# A nanobody against Escherichia coli TolA

The nanobody covered a largely basic surface of the cell envelope integrity protein TolA, where the edge of a strand lies beside a lysine-rich helix. The structures and outcomes here reflect how a computer model saw the interface, and none came from an experiment.

Target sequence: CMVKLKNIIKILLIISTPAMAINNAKVITHKDIGKDINNYAKKIKESIEINMEDTAKYRGKTCTIRIKIRENGSLIYAREEGGNRELCKSAIKAIKKSELPEPPSKEVYEVFKNAPLDFKP

Starting nanobody: QVQLQESGGGLVQAGGSLTLSCAVSGLTSSVLVVGWFRQAPGKEREFVAAINLLGGSTYYTDSVKGRFTISRDNAKNTVFLQMNSLKPEDTAVYYCAADIAFSKASVPDADDYDYWGQGTQVTVSS

Modelled complex:
Amino acid sequence: CMVKLKNIIKILLIISTPAMAINNAKVITHKDIGKDINNYAKKIKESIEINMEDTAKYRGKTCTIRIKIRENGSLIYAREEGGNRELCKSAIKAIKKSELPEPPSKEVYEVFKNAPLDFKP
Amino acid sequence: QVQLQESGGGLVQAGGSLTLSCAVSGLTSSVLVVGWFRQAPGKEREFVAAINLLGGSTYYTDSVKGRFTISRDNAKNTVFLQMNSLKPEDTAVYYCAADIAFSKASVPDADDYDYWGQGTQVTVSS
């Protein structure tokens, strides 16, 4: 049986994007925070997906888990905020087994230090 | 990182009361649930009661509802189990346990708790 872990996690992004882009090359070099946020979210998702079990049986179910992490990415806690009870238990188990990556900067950490994770297998 | 120490166990006559305490230390900010489990000789460890430290919700196994009350003192990082109307069937080693996660389905499942105390004996004589 092949493991098919595809896009089972959706991370809410709570970022306002300013519409001003004068001197685009300088701004991208110094302040490409949005790309770093998206990349970090993907790394969190990939880290957790490796540890998810039996995801096919939860197809069509959802779960939201709120995580709190330290500046080095390690888990402080994870709590269910809503969704299918069994998927949520499975998601928490996977999160606890995961080595969550270190955020690439303090600015990215501030976005994810207390973040909801959506599981939609 | 999280240490748990139970106290308050002992010998009590049927119908009596005891209060168990669970002192939580170390990385206390990571603890979302504190639960009490018990294990009688020759039996598997069973869920007794738990409290969700963020919302204060409490959970009890059916056999203790109305007799046991779980509570907390966040100022001292202590969780209490008030046990009233004790029966010989309540005789067991009582363990407190801490979970750095909360899911309603995980609350009664001992396998989901991350840290455990050493246990305190409660003996209820008939």

Numbering is sequential along each chain, with no antibody scheme. The binder's CDR3 paired with the backbone of target Ala78 and Glu80 and set acidic side chains against Lys89 and Lys96, while CDR1 rested on target Ile76, Tyr77 and Arg79. Swaps were always made in the binder, on the best design so far, called the parent.

## CDR3 and the helix lysines

The effect of Leu32Phe, Asp99Asn and Asp112Tyr on predicted binding was severely detrimental. The design had no reliable placement on TolA. Leu32 had touched target Tyr77 and Arg79, while Asp99 and Asp112 had formed salt bridges with Lys96 and Lys89, so lost charge pairing was a plausible cause.

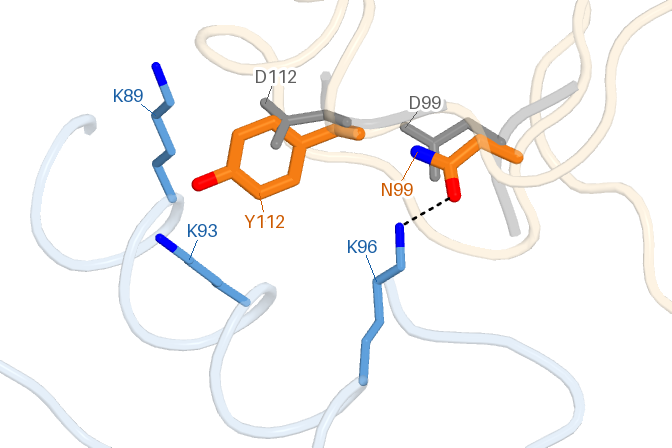
Asp112Tyr and Asp99Asn near target Lys89, Lys93 and Lys96, with old side chains gray, new ones orange and target residues blue. Here and below, any dashes link polar atoms that lie close in one sampled model; the text goes by what most predictions agree on, which may be fewer bonds.

After Phe102Tyr and Ser106Gly, predicted affinity was far lower, and the binding mode became uncertain. Phe102 had paired with the target strand and leaned on Arg79, whereas Ser106 only grazed Lys89. These contacts did not explain so large a loss.

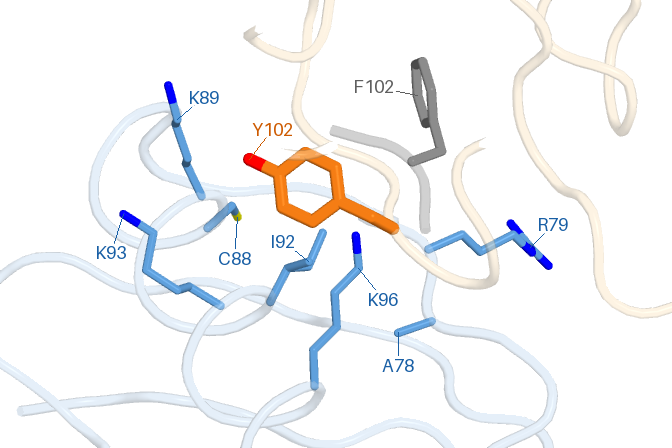
Phe102Tyr, overlaid on the parent's pose, near target Ala78, Arg79 and Ile92.

When Ser106Asn and Asp112Ser were introduced, modelled binding was weakened. Asn106 settled against target Lys89, and binder Ser30 gained a hydrogen bond to Arg70. Ser112 kept the backbone hydrogen bond to Lys96 but lost the Lys89 salt bridge, which probably outweighed those gains.

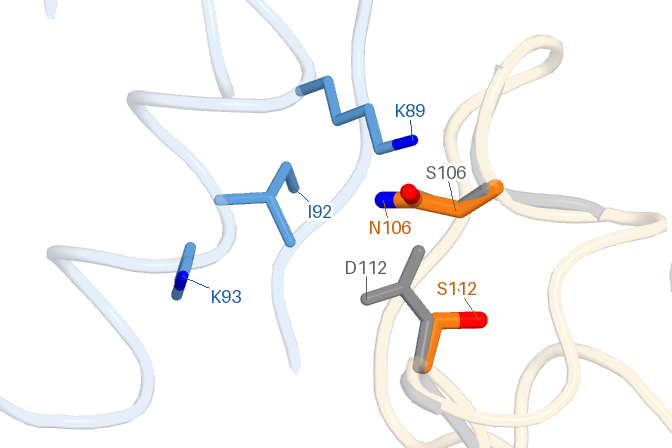
Asp112Ser and Ser106Asn beside target Lys89, Ile92 and Lys93.

## Between the strand and the helix

Following Leu27Glu, Ile100Trp and Ala101Tyr, the binder was expected to bind far less tightly. No dependable complex emerged. Leu27 had only brushed target Arg70, but Ile100 had bonded to the Ala78 backbone and Ala101 had nestled against Ala78 and Ile92. Large aromatic rings may not have fitted there.

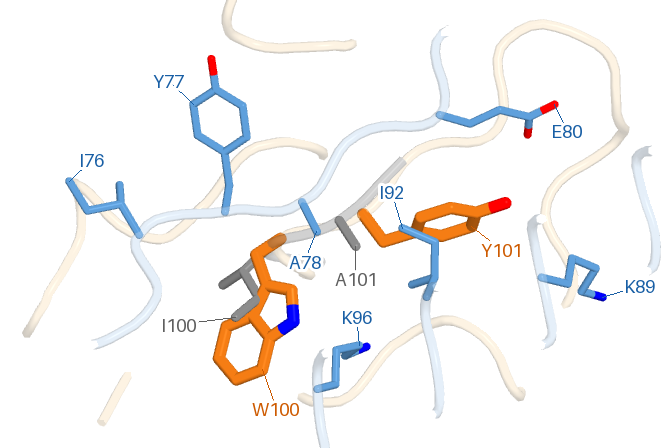
Ile100Trp and Ala101Tyr near target Tyr77, Ala78 and Ile92.

The computed effect of Leu27Ile and Asp99Asn was strongly unfavorable, leaving the binder's position unresolved. The first was a mild swap at the rim near target Arg70. The second removed the charge that paired with Lys96, making it the likelier cause.

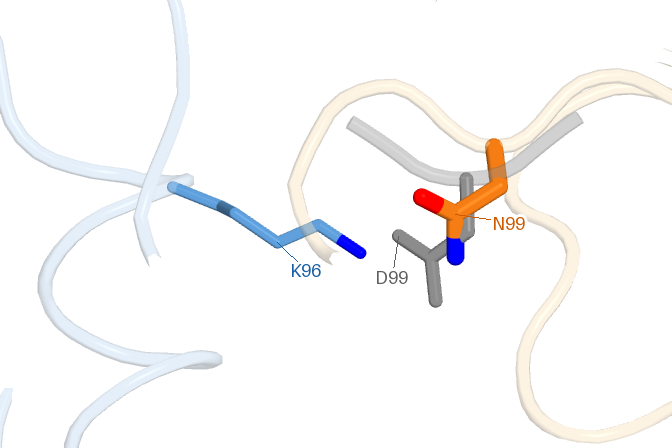
Asp99Asn beside target Lys96.

After Ser103Tyr and Ala105Leu, predicted affinity fell steeply, with no trustworthy arrangement of the chains. Ser103 had hydrogen-bonded to target Glu80, and Ala105 had lain against Arg85 and Lys89. The larger side chains may have crowded the loop off this surface.

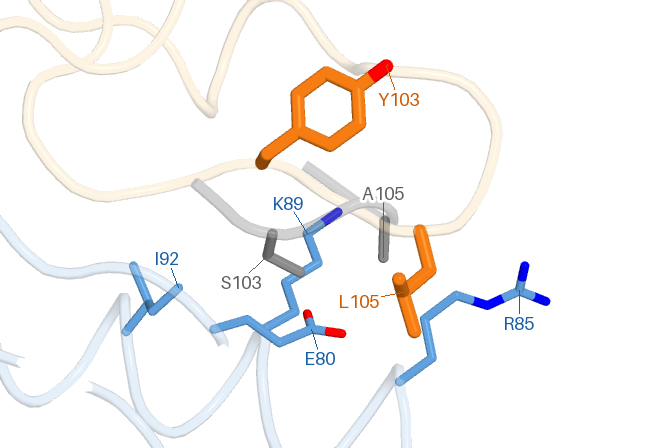
Ser103Tyr and Ala105Leu, overlaid on the parent's pose, near target Glu80, Arg85 and Lys89.

With Pro108Ser and Asp112Glu in the parent, modelled binding was weakened. Position 108 made no lasting target contact either way. The longer Glu112 still touched target Lys89 but bridged to Lys93 instead, and lost the backbone bond to Lys96. Binder Ala101 traded Ala78 for Lys96, suggesting that the loop had shifted.

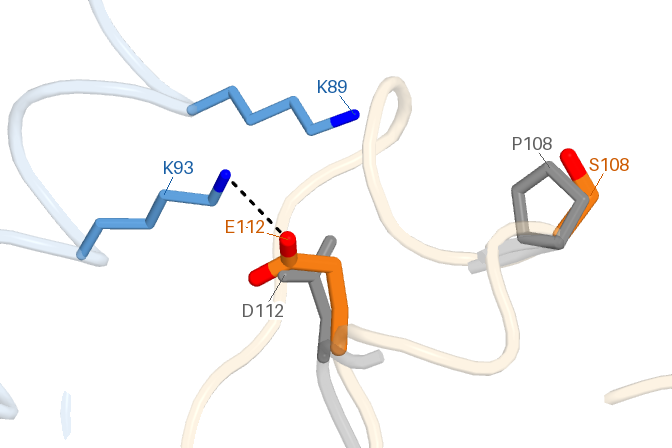
Asp112Glu and Pro108Ser with target Lys89 and Lys93.

## The strand and its flanking residues

Following Ser29Arg and Gly55Thr, the binder was predicted to hold TolA much less tightly and could not be placed with confidence. Ser29 had skimmed target Ile76 and Tyr77, and Gly55 had no persistent contact. Arginine may have been repelled by nearby Lys68 and Arg70, or threonine may have strained CDR2.

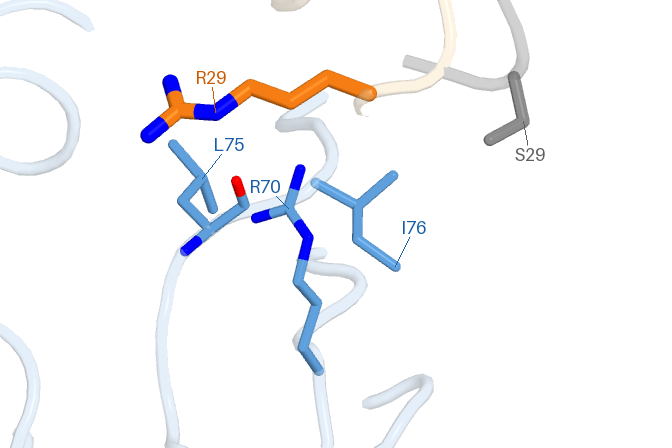
Ser29Arg, overlaid on the parent's pose, near target Arg70, Leu75 and Ile76.

The predicted effect of Leu32Tyr, Asp109Thr and Asp114Glu was highly detrimental, and no clear binding mode remained. The swaps enlarged the residue on target Tyr77 and Arg79, removed a charge facing Lys89 and lengthened a partner of Lys96. Any of these could have been responsible.

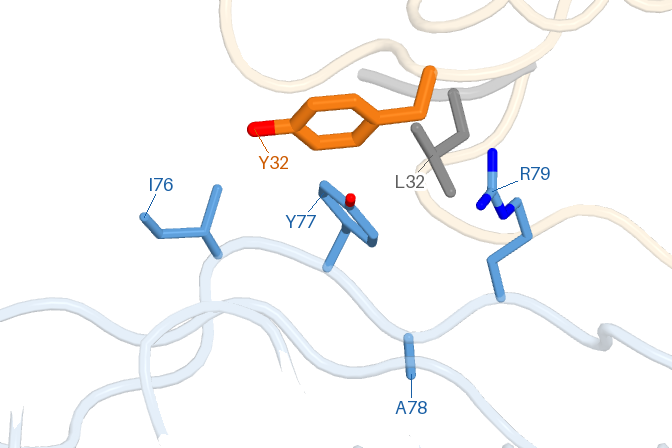
Leu32Tyr near target Ile76, Tyr77 and Arg79.

After Leu32Gln and Asp112Glu, predicted affinity was higher, and this design became the parent. Gln32 kept leucine's contacts with target Tyr77 and Arg79, and its polar amide offered a partner for Arg79, with which it gained a hydrogen bond. Glu112 this time preserved both the Lys89 salt bridge and the Lys96 backbone bond. Binder Leu54 and Lys104 gained contacts with Arg79 and Glu80 respectively, although Ala105 lost its contact and Asp109 its salt bridge with Lys89.

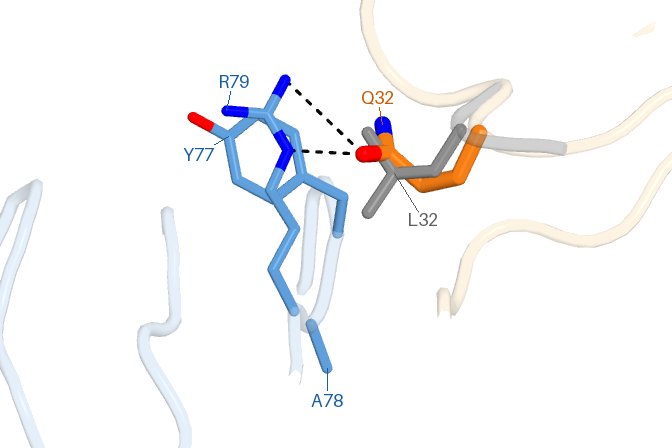
Leu32Gln beside target Tyr77, Ala78 and Arg79.

When Asp99Tyr and Ser103Ile were introduced, modelled binding was greatly weakened and the placement became unreliable. Tyrosine could not replace the salt bridge to target Lys96, and isoleucine lacked serine's hydroxyl for bonding to Glu80. Either loss could have contributed.

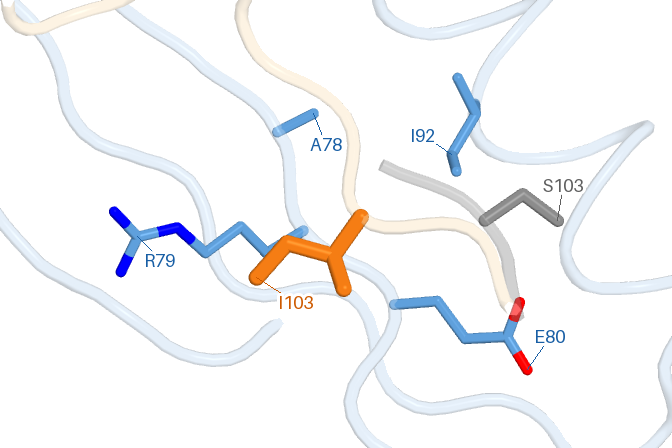
Ser103Ile, overlaid on the parent's pose, near target Arg79, Glu80 and Ile92.

Following Ser29Glu and Phe102Tyr, the binder was expected to bind far more tightly, and both swaps were carried forward. Where serine had made only glancing contact, Glu29 lay against target Ile76 and formed a salt bridge with Lys68. Tyr102 kept the strand pairing and regained contact with Arg79. The new charge pair probably helped, and the earlier setback with Tyr102 evidently depended on context.

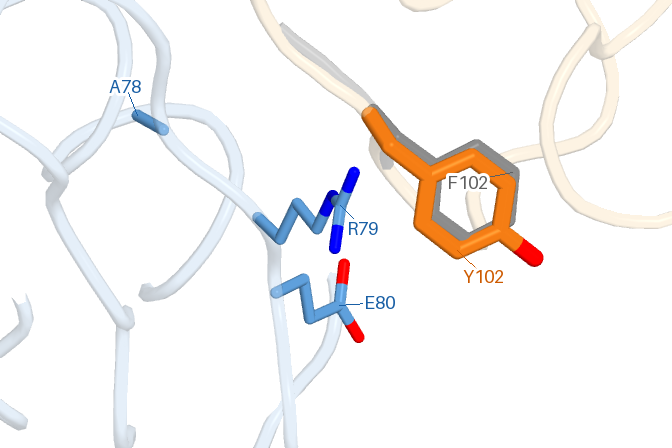
Phe102Tyr beside target Ala78, Arg79 and Glu80.

The effect of Glu29Asp and Asp111Glu on computed binding was detrimental. Position 111 stayed out of regular contact with TolA. Asp29 lost target Lys68 and merely brushed Ile76 and Tyr77, although binder Ser30 gained a hydrogen bond to Arg70. Aspartate had the same charge but apparently too little reach.

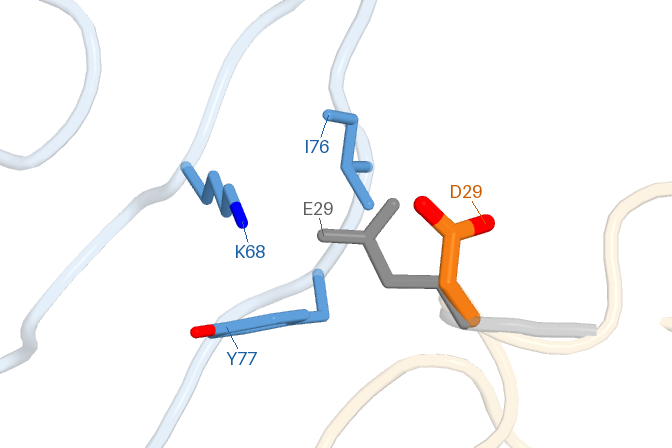
Glu29Asp near target Lys68, Ile76 and Tyr77.

## The CDR3 loop along the helix

After Lys104Pro, Ser106Gly and Pro108Ser, predicted affinity was higher, making this the new parent. Pro104 gave up lysine's hydrogen bonds to target Glu80 and Glu81 and rested on Glu80 and Arg85. Gly106 grazed Lys89, and Ser108 had no stable contact. Binder Asn52 gained a hydrogen bond to Arg79 and Glu112 a salt bridge to Lys93, while Ser103 lost its bond to Glu80. Proline's rigidity and glycine's freedom may together have reshaped the loop to suit the helix.

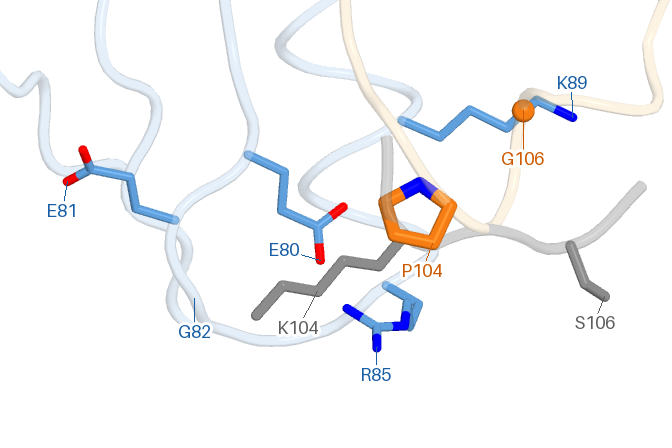
Lys104Pro and Ser106Gly near target Glu80, Arg85 and Lys89.

When Glu29Ala, Tyr102Leu and Glu112Ser were introduced, modelled binding was sharply weakened. Leu102 retained the strand pairing and the contact with target Arg79. Ala29 and Ser112, however, lost the salt bridges to Lys68 and Lys93, probably the main cost. Binder Ser30 and Asn52 also lost their hydrogen bonds to Ile76 and Arg79.

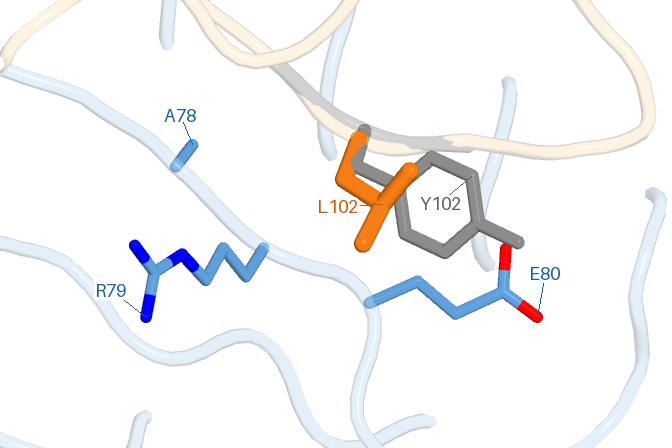
Tyr102Leu beside target Ala78, Arg79 and Glu80.

Following Ile100Leu and Gly106Tyr, the binder was predicted to bind much less tightly. Leu100 kept the backbone bond to target Ala78. Tyr106 pressed against Arg85 and Lys89, but binder Pro104 lost Arg85, and Ala105 and Asp109 lost Lys89. The ring may have displaced its neighbors from the helix.

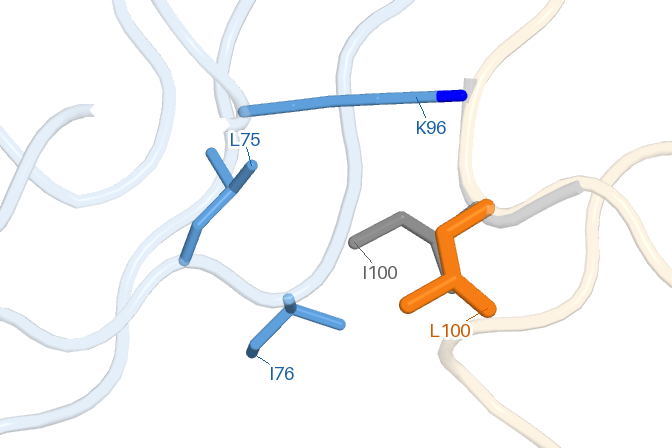
Ile100Leu near target Leu75, Ile76 and Lys96.

## What TolA wants from a binder

The best design carried Ser29Glu, Leu32Gln, Phe102Tyr, Lys104Pro, Ser106Gly, Pro108Ser and Asp112Glu. It had a confidently modelled interface and far better predicted binding than the start.

Final nanobody: QVQLQESGGGLVQAGGSLTLSCAVSGLTESVQVVGWFRQAPGKEREFVAAINLLGGSTYYTDSVKGRFTISRDNAKNTVFLQMNSLKPEDTAVYYCAADIAYSPAGVSDADEYDYWGQGTQVTVSS

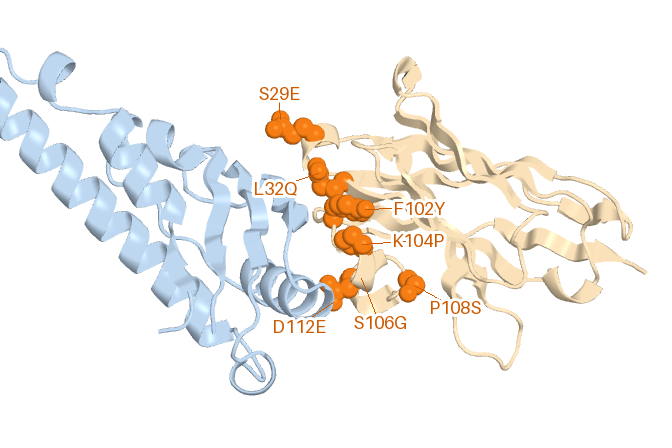
The final complex, with TolA pale blue, the binder pale orange and side chains that differ from the start as orange spheres.

No swap was tested alone, so preferences at single positions remain inferences. The predictions favored backbone pairing of binder Ile100 and Tyr102 with the target strand at Ala78 and Glu80, surrounded by acidic side chains. Glu29 reached target Lys68, Asp109 paired with Lys89, Glu112 with Lys93, and Asp99 and Asp114 with Lys96. Target Arg79 suited polar partners at binder positions 32 and 52, with Leu54 and Tyr102 alongside. Compact residues at 101 and from 104 to 106 fitted against the helix.

The predictions disfavored designs that removed those negative charges, shortened Glu29 or put arginine there, placed an aromatic ring at 32, or added bulk at 100, 101, 103, 105 or 106.